Engineer: The target is a YubB ferredoxin-like domain-containing protein from Bacteroidota.

Target sequence: MTKLWTTEEINEYETLFKTSQAFIGQKIEKISFYLDKDDIDFNEQPNQYGKSLLNAIEIEISRESYCLGNLFFGQNYDGLNVLFGKTTDFENVEGKKLASYPSEIVGKQITKTVIYWTKSNWGKYFVPQEIEFRSENSFFICSAIEVNNGELNCTLTDEMLVVENDLTLQKFQLGQYGIGKNERYVFENLEELIENEKNIN

Starting minibinder: SETIYQILARLLKVRILTKFPGLSGIDFDSVETEEDFNDLFDELARIKDANEDPEVRRRMRKVLWVIRKIEKRKLARQQ

Here is the predicted structure of the unmutated complex.
Amino acid sequence: MTKLWTTEEINEYETLFKTSQAFIGQKIEKISFYLDKDDIDFNEQPNQYGKSLLNAIEIEISRESYCLGNLFFGQNYDGLNVLFGKTTDFENVEGKKLASYPSEIVGKQITKTVIYWTKSNWGKYFVPQEIEFRSENSFFICSAIEVNNGELNCTLTDEMLVVENDLTLQKFQLGQYGIGKNERYVFENLEELIENEKNIN
Amino acid sequence: SETIYQILARLLKVRILTKFPGLSGIDFDSVETEEDFNDLFDELARIKDANEDPEVRRRMRKVLWVIRKIEKRKLARQQ
Repeated sequence: MTKLWTTEEINEYETLFKTSQAFIGQKIEKISFYLDKDDIDFNEQPNQYGKSLLNAIEIEISRESYCLGNLFFGQNYDGLNVLFGKTTDFENVEGKKLASYPSEIVGKQITKTVIYWTKSNWGKYFVPQEIEFRSENSFFICSAIEVNNGELNCTLTDEMLVVENDLTLQKFQLGQYGIGKNERYVFENLEELIENEKNIN
Repeated sequence: SETIYQILARLLKVRILTKFPGLSGIDFDSVETEEDFNDLFDELARIKDANEDPEVRRRMRKVLWVIRKIEKRKLARQQ
């Protein structure tokens, strides 16, 4: 039985595909994140796995800003997934300020973007788990995961991990290392995703 | 059939106890009305604010925020 797609879900997924593809050939000018009222986000350095964020990042490209982060998706209450959205779609940022995220990918031309999809906890449909921005020798991945005590949690995640080191991708089988082993899927567009979703059963 | 607030309390229970199992003493199951839900929510917010670990406070705040977003979405779909 095929999932009934809402207009909101269609719009969110089309925005994800369209916006990510529009970055190809462009240069990310700045990446920023919203400071939390608790100082920990502002003062916390990336740990051995990456930078954990409860809010969105802002990506500045071609003199426009794009918010990317975990958003509530669809009618399912399994968790949040990586989507583009408006600032007001993310955690209340009133009284919060953007801080610069010092990423190696800033200033480099994006040669590839990839959305990695996973099956929901109920196994009935695909959800956007991660988005990767890749340059010639660098990458920047936003993933809707939590790492607690060195263990990965993809269920009921409310956080986003920003990963820029290949060892973390290998350790937790994220991005390209998750294809086939950690059930990461890649689709060219929404039509392909919907067609493949019919086969989940 | 569950009310909106019974649904929200169940979602809150699952998220909180999965991430903060030490809070199993909190009564999530007696919620029936908006007032019951708001009382539960406010209790969790007080527990969050009293926690000495900023990472725990930050993570609890996100759970509470997510539940409020779900509430707003469900209420907006009621015509």

All structures and binding effects here are computed predictions, not measurements.

What do R59->L, W65->F and R73->Q do together in the binder's helix 3?

Analyst: The modelled interface deteriorates, so the start remains the running best. Originally, R59 forms a salt bridge with target E146, W65 rests against target F90 and E91, and R73 meets target E8 and F72. The candidate cannot be placed reliably. Lost charge pairing may matter, but no single mutation can be blamed.

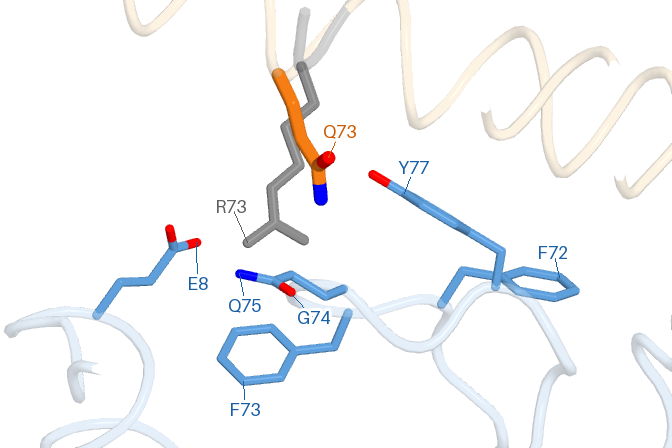
Binder R73->Q near target E8 and F72, with the old side chain gray, the new one orange and target residues blue. Each close-up shows one of several predicted models, with close polar atoms joined by dashes; only those that persist from model to model count as bonds in the text.

Engineer: What about L11->F and R15->E in helix 1, with V63->F in helix 3?

Analyst: Computed binding goes down. In the running best, L11 touches target Y77, R15 engages target D158 and the L156 backbone, and V63 grazes D158. The new contacts are uncertain. Glutamate could repel D158, though the bulky phenylalanines may also contribute.

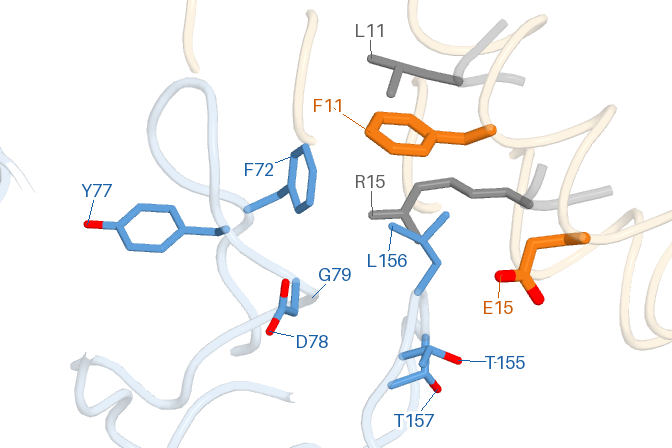
Binder R15->E and L11->F near target Y77, D78 and L156.

Engineer: And R58->F alone, in helix 3?

Analyst: It is expected to hurt. R58 lies against target L54, which might seem a good neighbour for phenylalanine, yet the candidate has no dependable placement. Perhaps this acidic target prefers a flexible, positive side chain here.

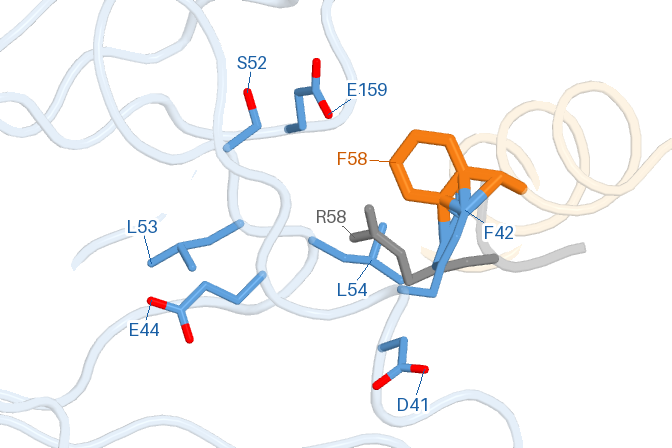
Binder R58->F near target D41, F42 and L54.

Engineer: How does R46->D in helix 2 fare?

Analyst: It is predicted to be tolerated, leaving the running best unchanged. Neither residue keeps a contact with the target, which probably explains why reversing the charge matters so little. Binder R58 picks up target F42, without evident benefit.

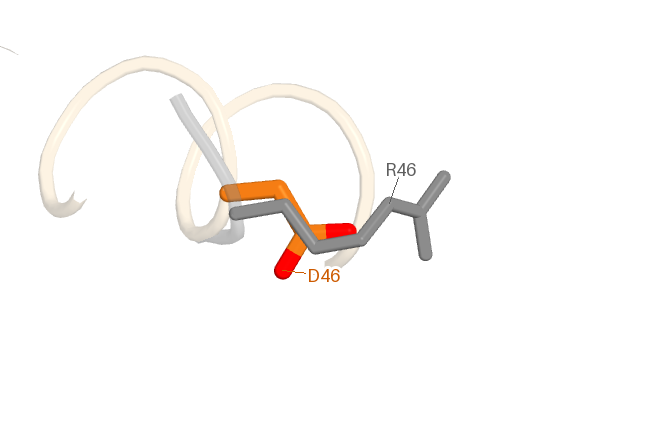
Binder R46->D, with no target residue close enough to draw.

Engineer: Suppose helix 3 takes R61->K, K62->R and W65->F.

Analyst: Computed binding stays about level, and the mutations are not kept. Position 61 trades salt bridges with target D36 and D38 for D39 and D41. R62 preserves the hydrogen bonds to the target backbone at L54 and D158. F65 loses target F90 and only grazes E91, while binder R77 gains a salt bridge with target E12. Gains and losses may cancel.

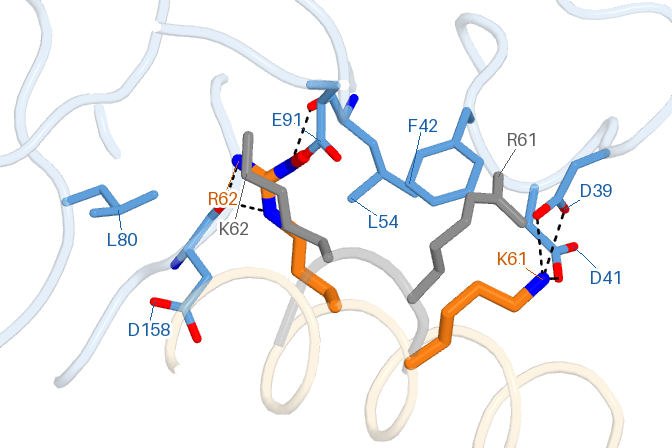
Binder K62->R and R61->K near target D39, D41, L54 and D158.

Engineer: What happens with V14->K in helix 1?

Analyst: The modelled interaction gets weaker. V14 makes a hydrophobic contact with target L156. Where lysine would sit is unclear, but a charged group is plausibly a poor partner for that leucine.

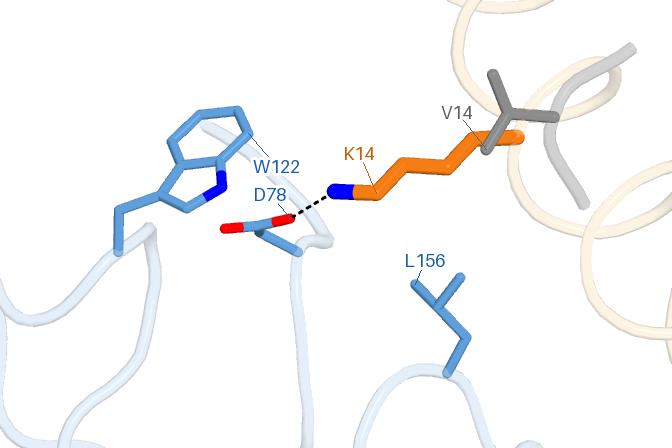
Binder V14->K near target D78, W122 and L156.

Engineer: And T18->S in helix 1, with R58->I and R61->H in helix 3?

Analyst: The combination is predicted to be damaging. Beforehand, T18 touches target L156, R58 touches target L54, and R61 pairs with target D36 and D38. With no trustworthy arrangement for the candidate, reduced positive charge beside those aspartates is just one possible cause.

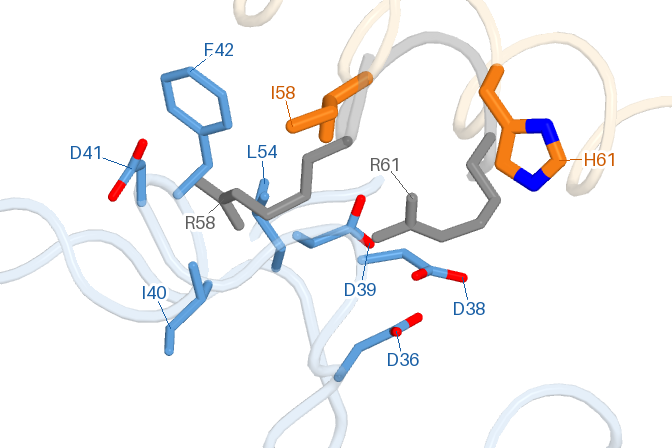
Binder R58->I and R61->H near target D36, D38 and L54.

Engineer: What does R59->D do in helix 3?

Analyst: Computed binding drops. The mutation replaces the positive partner of target E146 with another acid. Repulsion is a reasonable inference, although the new contacts are unresolved.

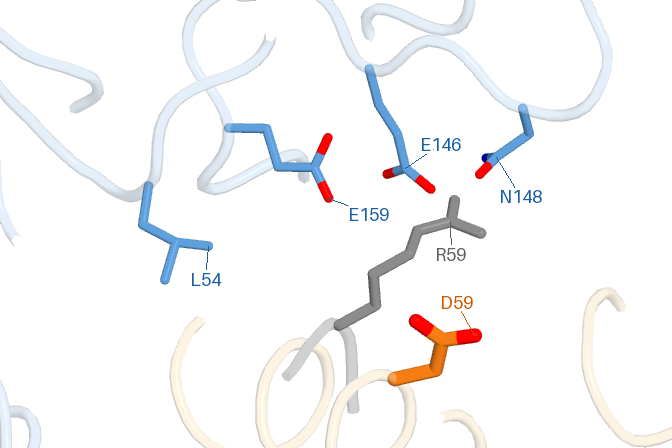
Binder R59->D near target E146, N148 and E159.

Engineer: How about T18->N in helix 1, with K62->R and I70->M in helix 3?

Analyst: The modelled interface improves greatly, and this candidate becomes the running best. The binder shifts on the target. Position 18 leaves target L156 and uses its own backbone to hydrogen-bond with target N148. R62 keeps the bonds to the target backbone at L54 and D158 and adds a salt bridge with E91. I70 touched target F72, whereas M70 has no consistent partner in this structure. Binder L11 and K19 also settle against target L156 and D158, respectively.

Arginine's broad tip can serve several acceptors at once, which may suit this site. However, K62->R also appears in the earlier neutral combination, so it cannot take the credit alone.

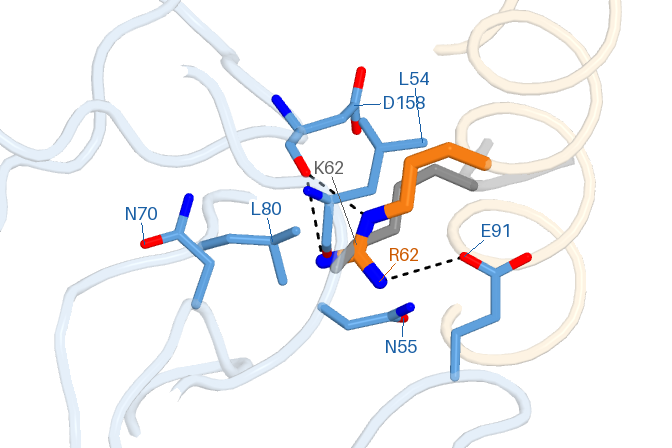
Binder K62->R near target L54, E91 and D158.

Engineer: On that background, what does K69->E in helix 3 do?

Analyst: Computed binding goes up, and the mutation joins the previous three in the running best. K69 only skims target F72, while E69 lies against it. Binder R62 also gains a hydrogen bond to the backbone of target N70. No salt bridge appears for E69, so the benefit may come from how the helix sits.

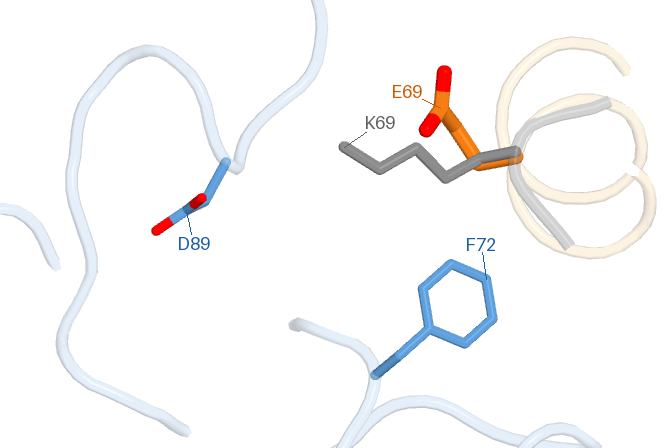
Binder K69->E near target F72 and D89.

Engineer: What about R59->S in helix 3?

Analyst: The modelled interaction gets much weaker. In the running best, R59 now hydrogen-bonds to target N148 and the V147 backbone, and forms a salt bridge with E159. The candidate's placement is uncertain, but serine is uncharged and probably too short to span those partners.

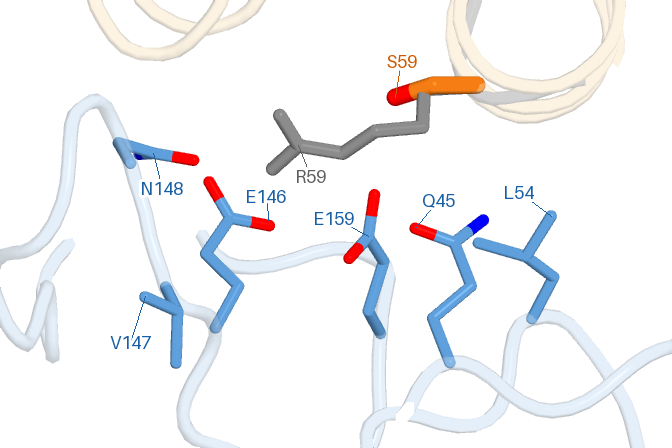
Binder R59->S, laid onto the running best's pose, near target V147, N148 and E159.

Engineer: And R59->Y at the same position?

Analyst: That is expected to hurt badly. Tyrosine offers more reach than serine and can hydrogen-bond, but has no positive charge for target E159. No reliable complex emerges, which suggests that size alone cannot replace arginine's polar network.

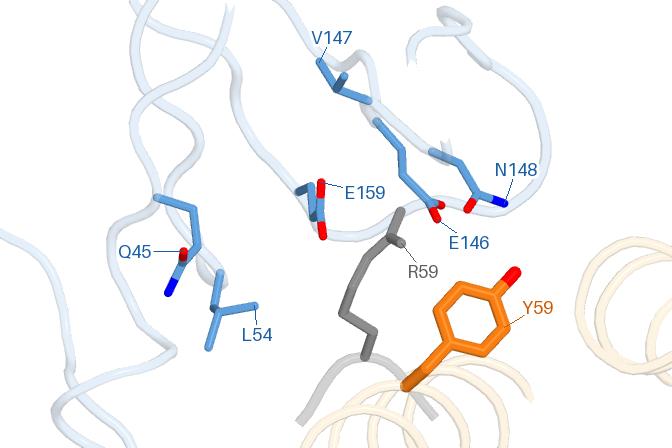
Binder R59->Y near target E146, N148 and E159.

Engineer: What comes of V14->L in helix 1, with R58->K and R59->I in helix 3?

Analyst: Computed binding falls sharply. In the running best, V14 meets target L156, while R58 lies along target D36 and L54 and pairs with D39. Their replacements are conservative, whereas isoleucine cannot reproduce R59's polar bonds. That makes R59->I a natural suspect, but the mutations are not separated and their contacts are unknown.

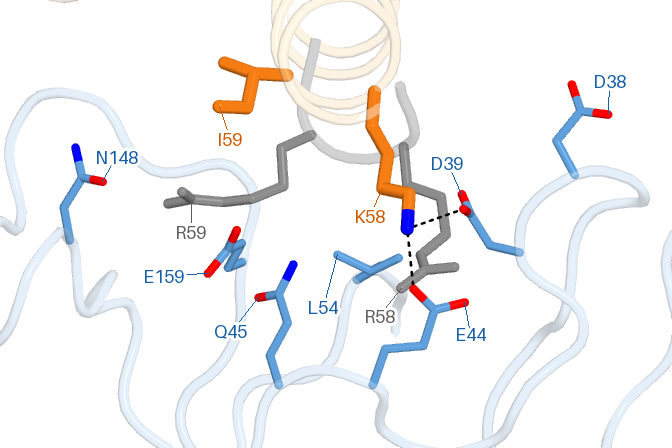
Binder R58->K and R59->I near target D39, L54, N148 and E159.

Engineer: How does R62->P in helix 3 turn out?

Analyst: The modelled interface deteriorates. R62 bonds to the target backbone at L54, N70 and D158, while proline holds no lasting contact. Binder K19 loses close contact with target N148 and D158, as does R58 with target D36, although W65 gains target N92. Proline may also distort the helix, which could explain the wider changes.

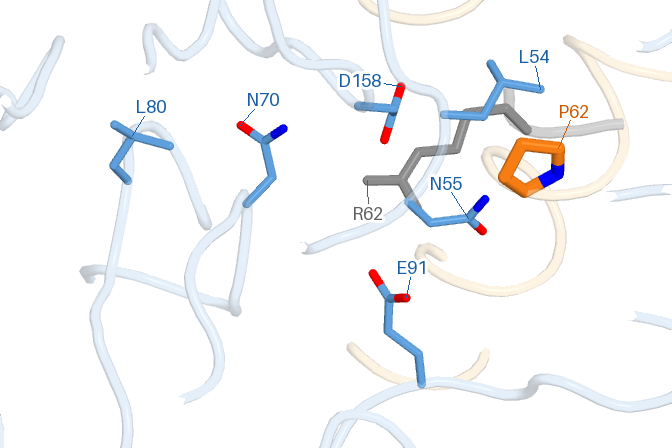
Binder R62->P near target L54, N70 and D158.

Engineer: Suppose helix 3 carries R59->L, W65->M and R73->L.

Analyst: The set is predicted to be severely damaging. It removes R59's polar tip, the W65 ring beside target F90 and E91, and the R73 side chain along target F72 and Y77. The replacements cannot be located with confidence. The result fits a need for arginine at 59 without isolating it.

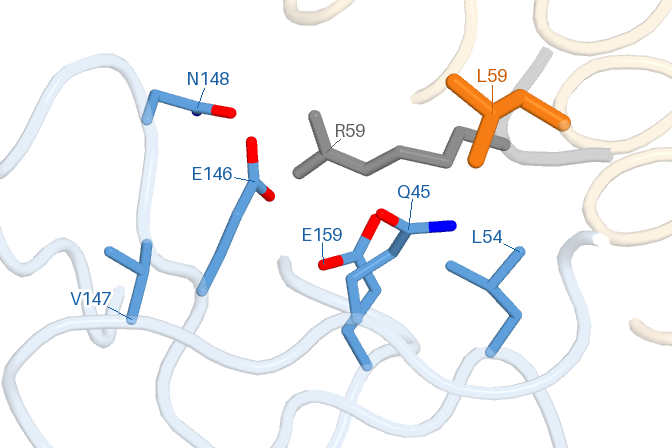
Binder R59->L near target V147, N148 and E159.

Engineer: What does K19->Y do in helix 1?

Analyst: Computed binding goes far down. K19 sits against target N148 and forms salt bridges with E146 and D158. Tyrosine's position is unresolved, but a bulky, neutral ring seems ill suited to lying between those acids.

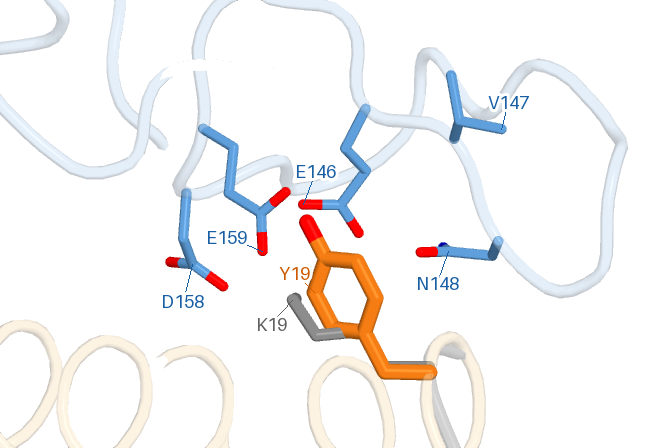
Binder K19->Y, laid onto the running best's pose, near target E146, N148 and D158.

Engineer: And V66->A, M70->F and K74->Y in helix 3?

Analyst: The modelled interaction becomes far weaker. V66 nestles against target L80 and D158, whereas alanine only brushes F72 and D158. M70, which in the running best does reach target F72, Y77 and D78, gives way to a ring touching only Y77. Y74 loses lysine's salt bridge with target D78. The binder shifts, and its L11 and R15 also lose D78, though its R77 gains target E8. Poorer packing and lost charge may both contribute.

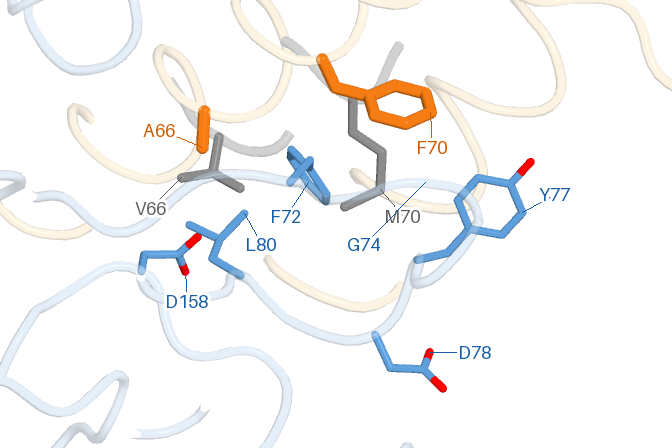
Binder M70->F and V66->A near target F72, Y77, L80 and D158.

Engineer: What about R61->N, R62->V and R77->F in helix 3?

Analyst: The modelled interface deteriorates greatly. N61 loses the salt bridges with target D36 and D38. V62 lacks arginine's bonds to the target backbone and merely skims N55 and D158. F77 gives up a hydrogen bond to target Y77 and hardly reaches E8. Binder R15 and N18 find new contacts, apparently too little to offset the combined losses.

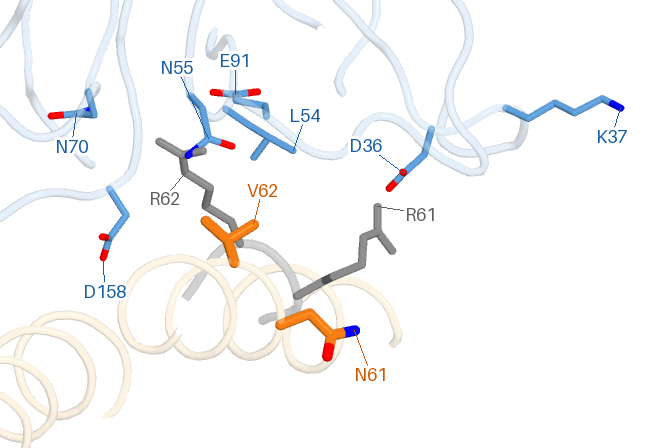
Binder R62->V and R61->N near target D36, L54, N70 and D158.

Engineer: Which design comes out best overall?

Analyst: The one carrying T18->N, K62->R, K69->E and I70->M. Its computed binding is far stronger than the start's, and its interface is confidently predicted.

Final sequence: SETIYQILARLLKVRILNKFPGLSGIDFDSVETEEDFNDLFDELARIKDANEDPEVRRRMRRVLWVIREMEKRKLARQQ

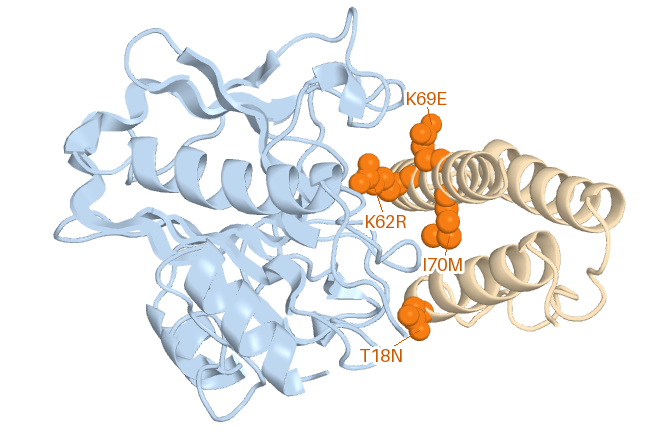
The whole final complex, with the target pale blue, the binder pale orange and side chains that differ from the start as orange spheres.

Engineer: What does this target want from a binder?

Analyst: The predictions favor long, positive side chains on helices 1 and 3, facing the target's acids and exposed backbone. Single mutations make the clearest case for binder K19 between target E146 and D158, and R59 beside target V147, N148 and E159. They also support R58 near target D39 and L54, and hydrophobic V14 against target L156. Binder R62 bonds to the target backbone at L54, N70 and D158, though its only isolated replacement is proline. Positive charge is not favored everywhere: at binder position 69, beside target F72, glutamate is predicted to be advantageous over lysine.

With less certainty, since they change only in combinations, the predictions favor keeping binder R15, R61 and K74 near target acids, N18 by target N148, and R73 and R77 along target Y77. The same goes for the nonpolar contacts of binder L11, W65, V66 and M70. They argue against lysine at 14, aromatic rings at 19 or 58, proline at 62, and giving up arginine at 59.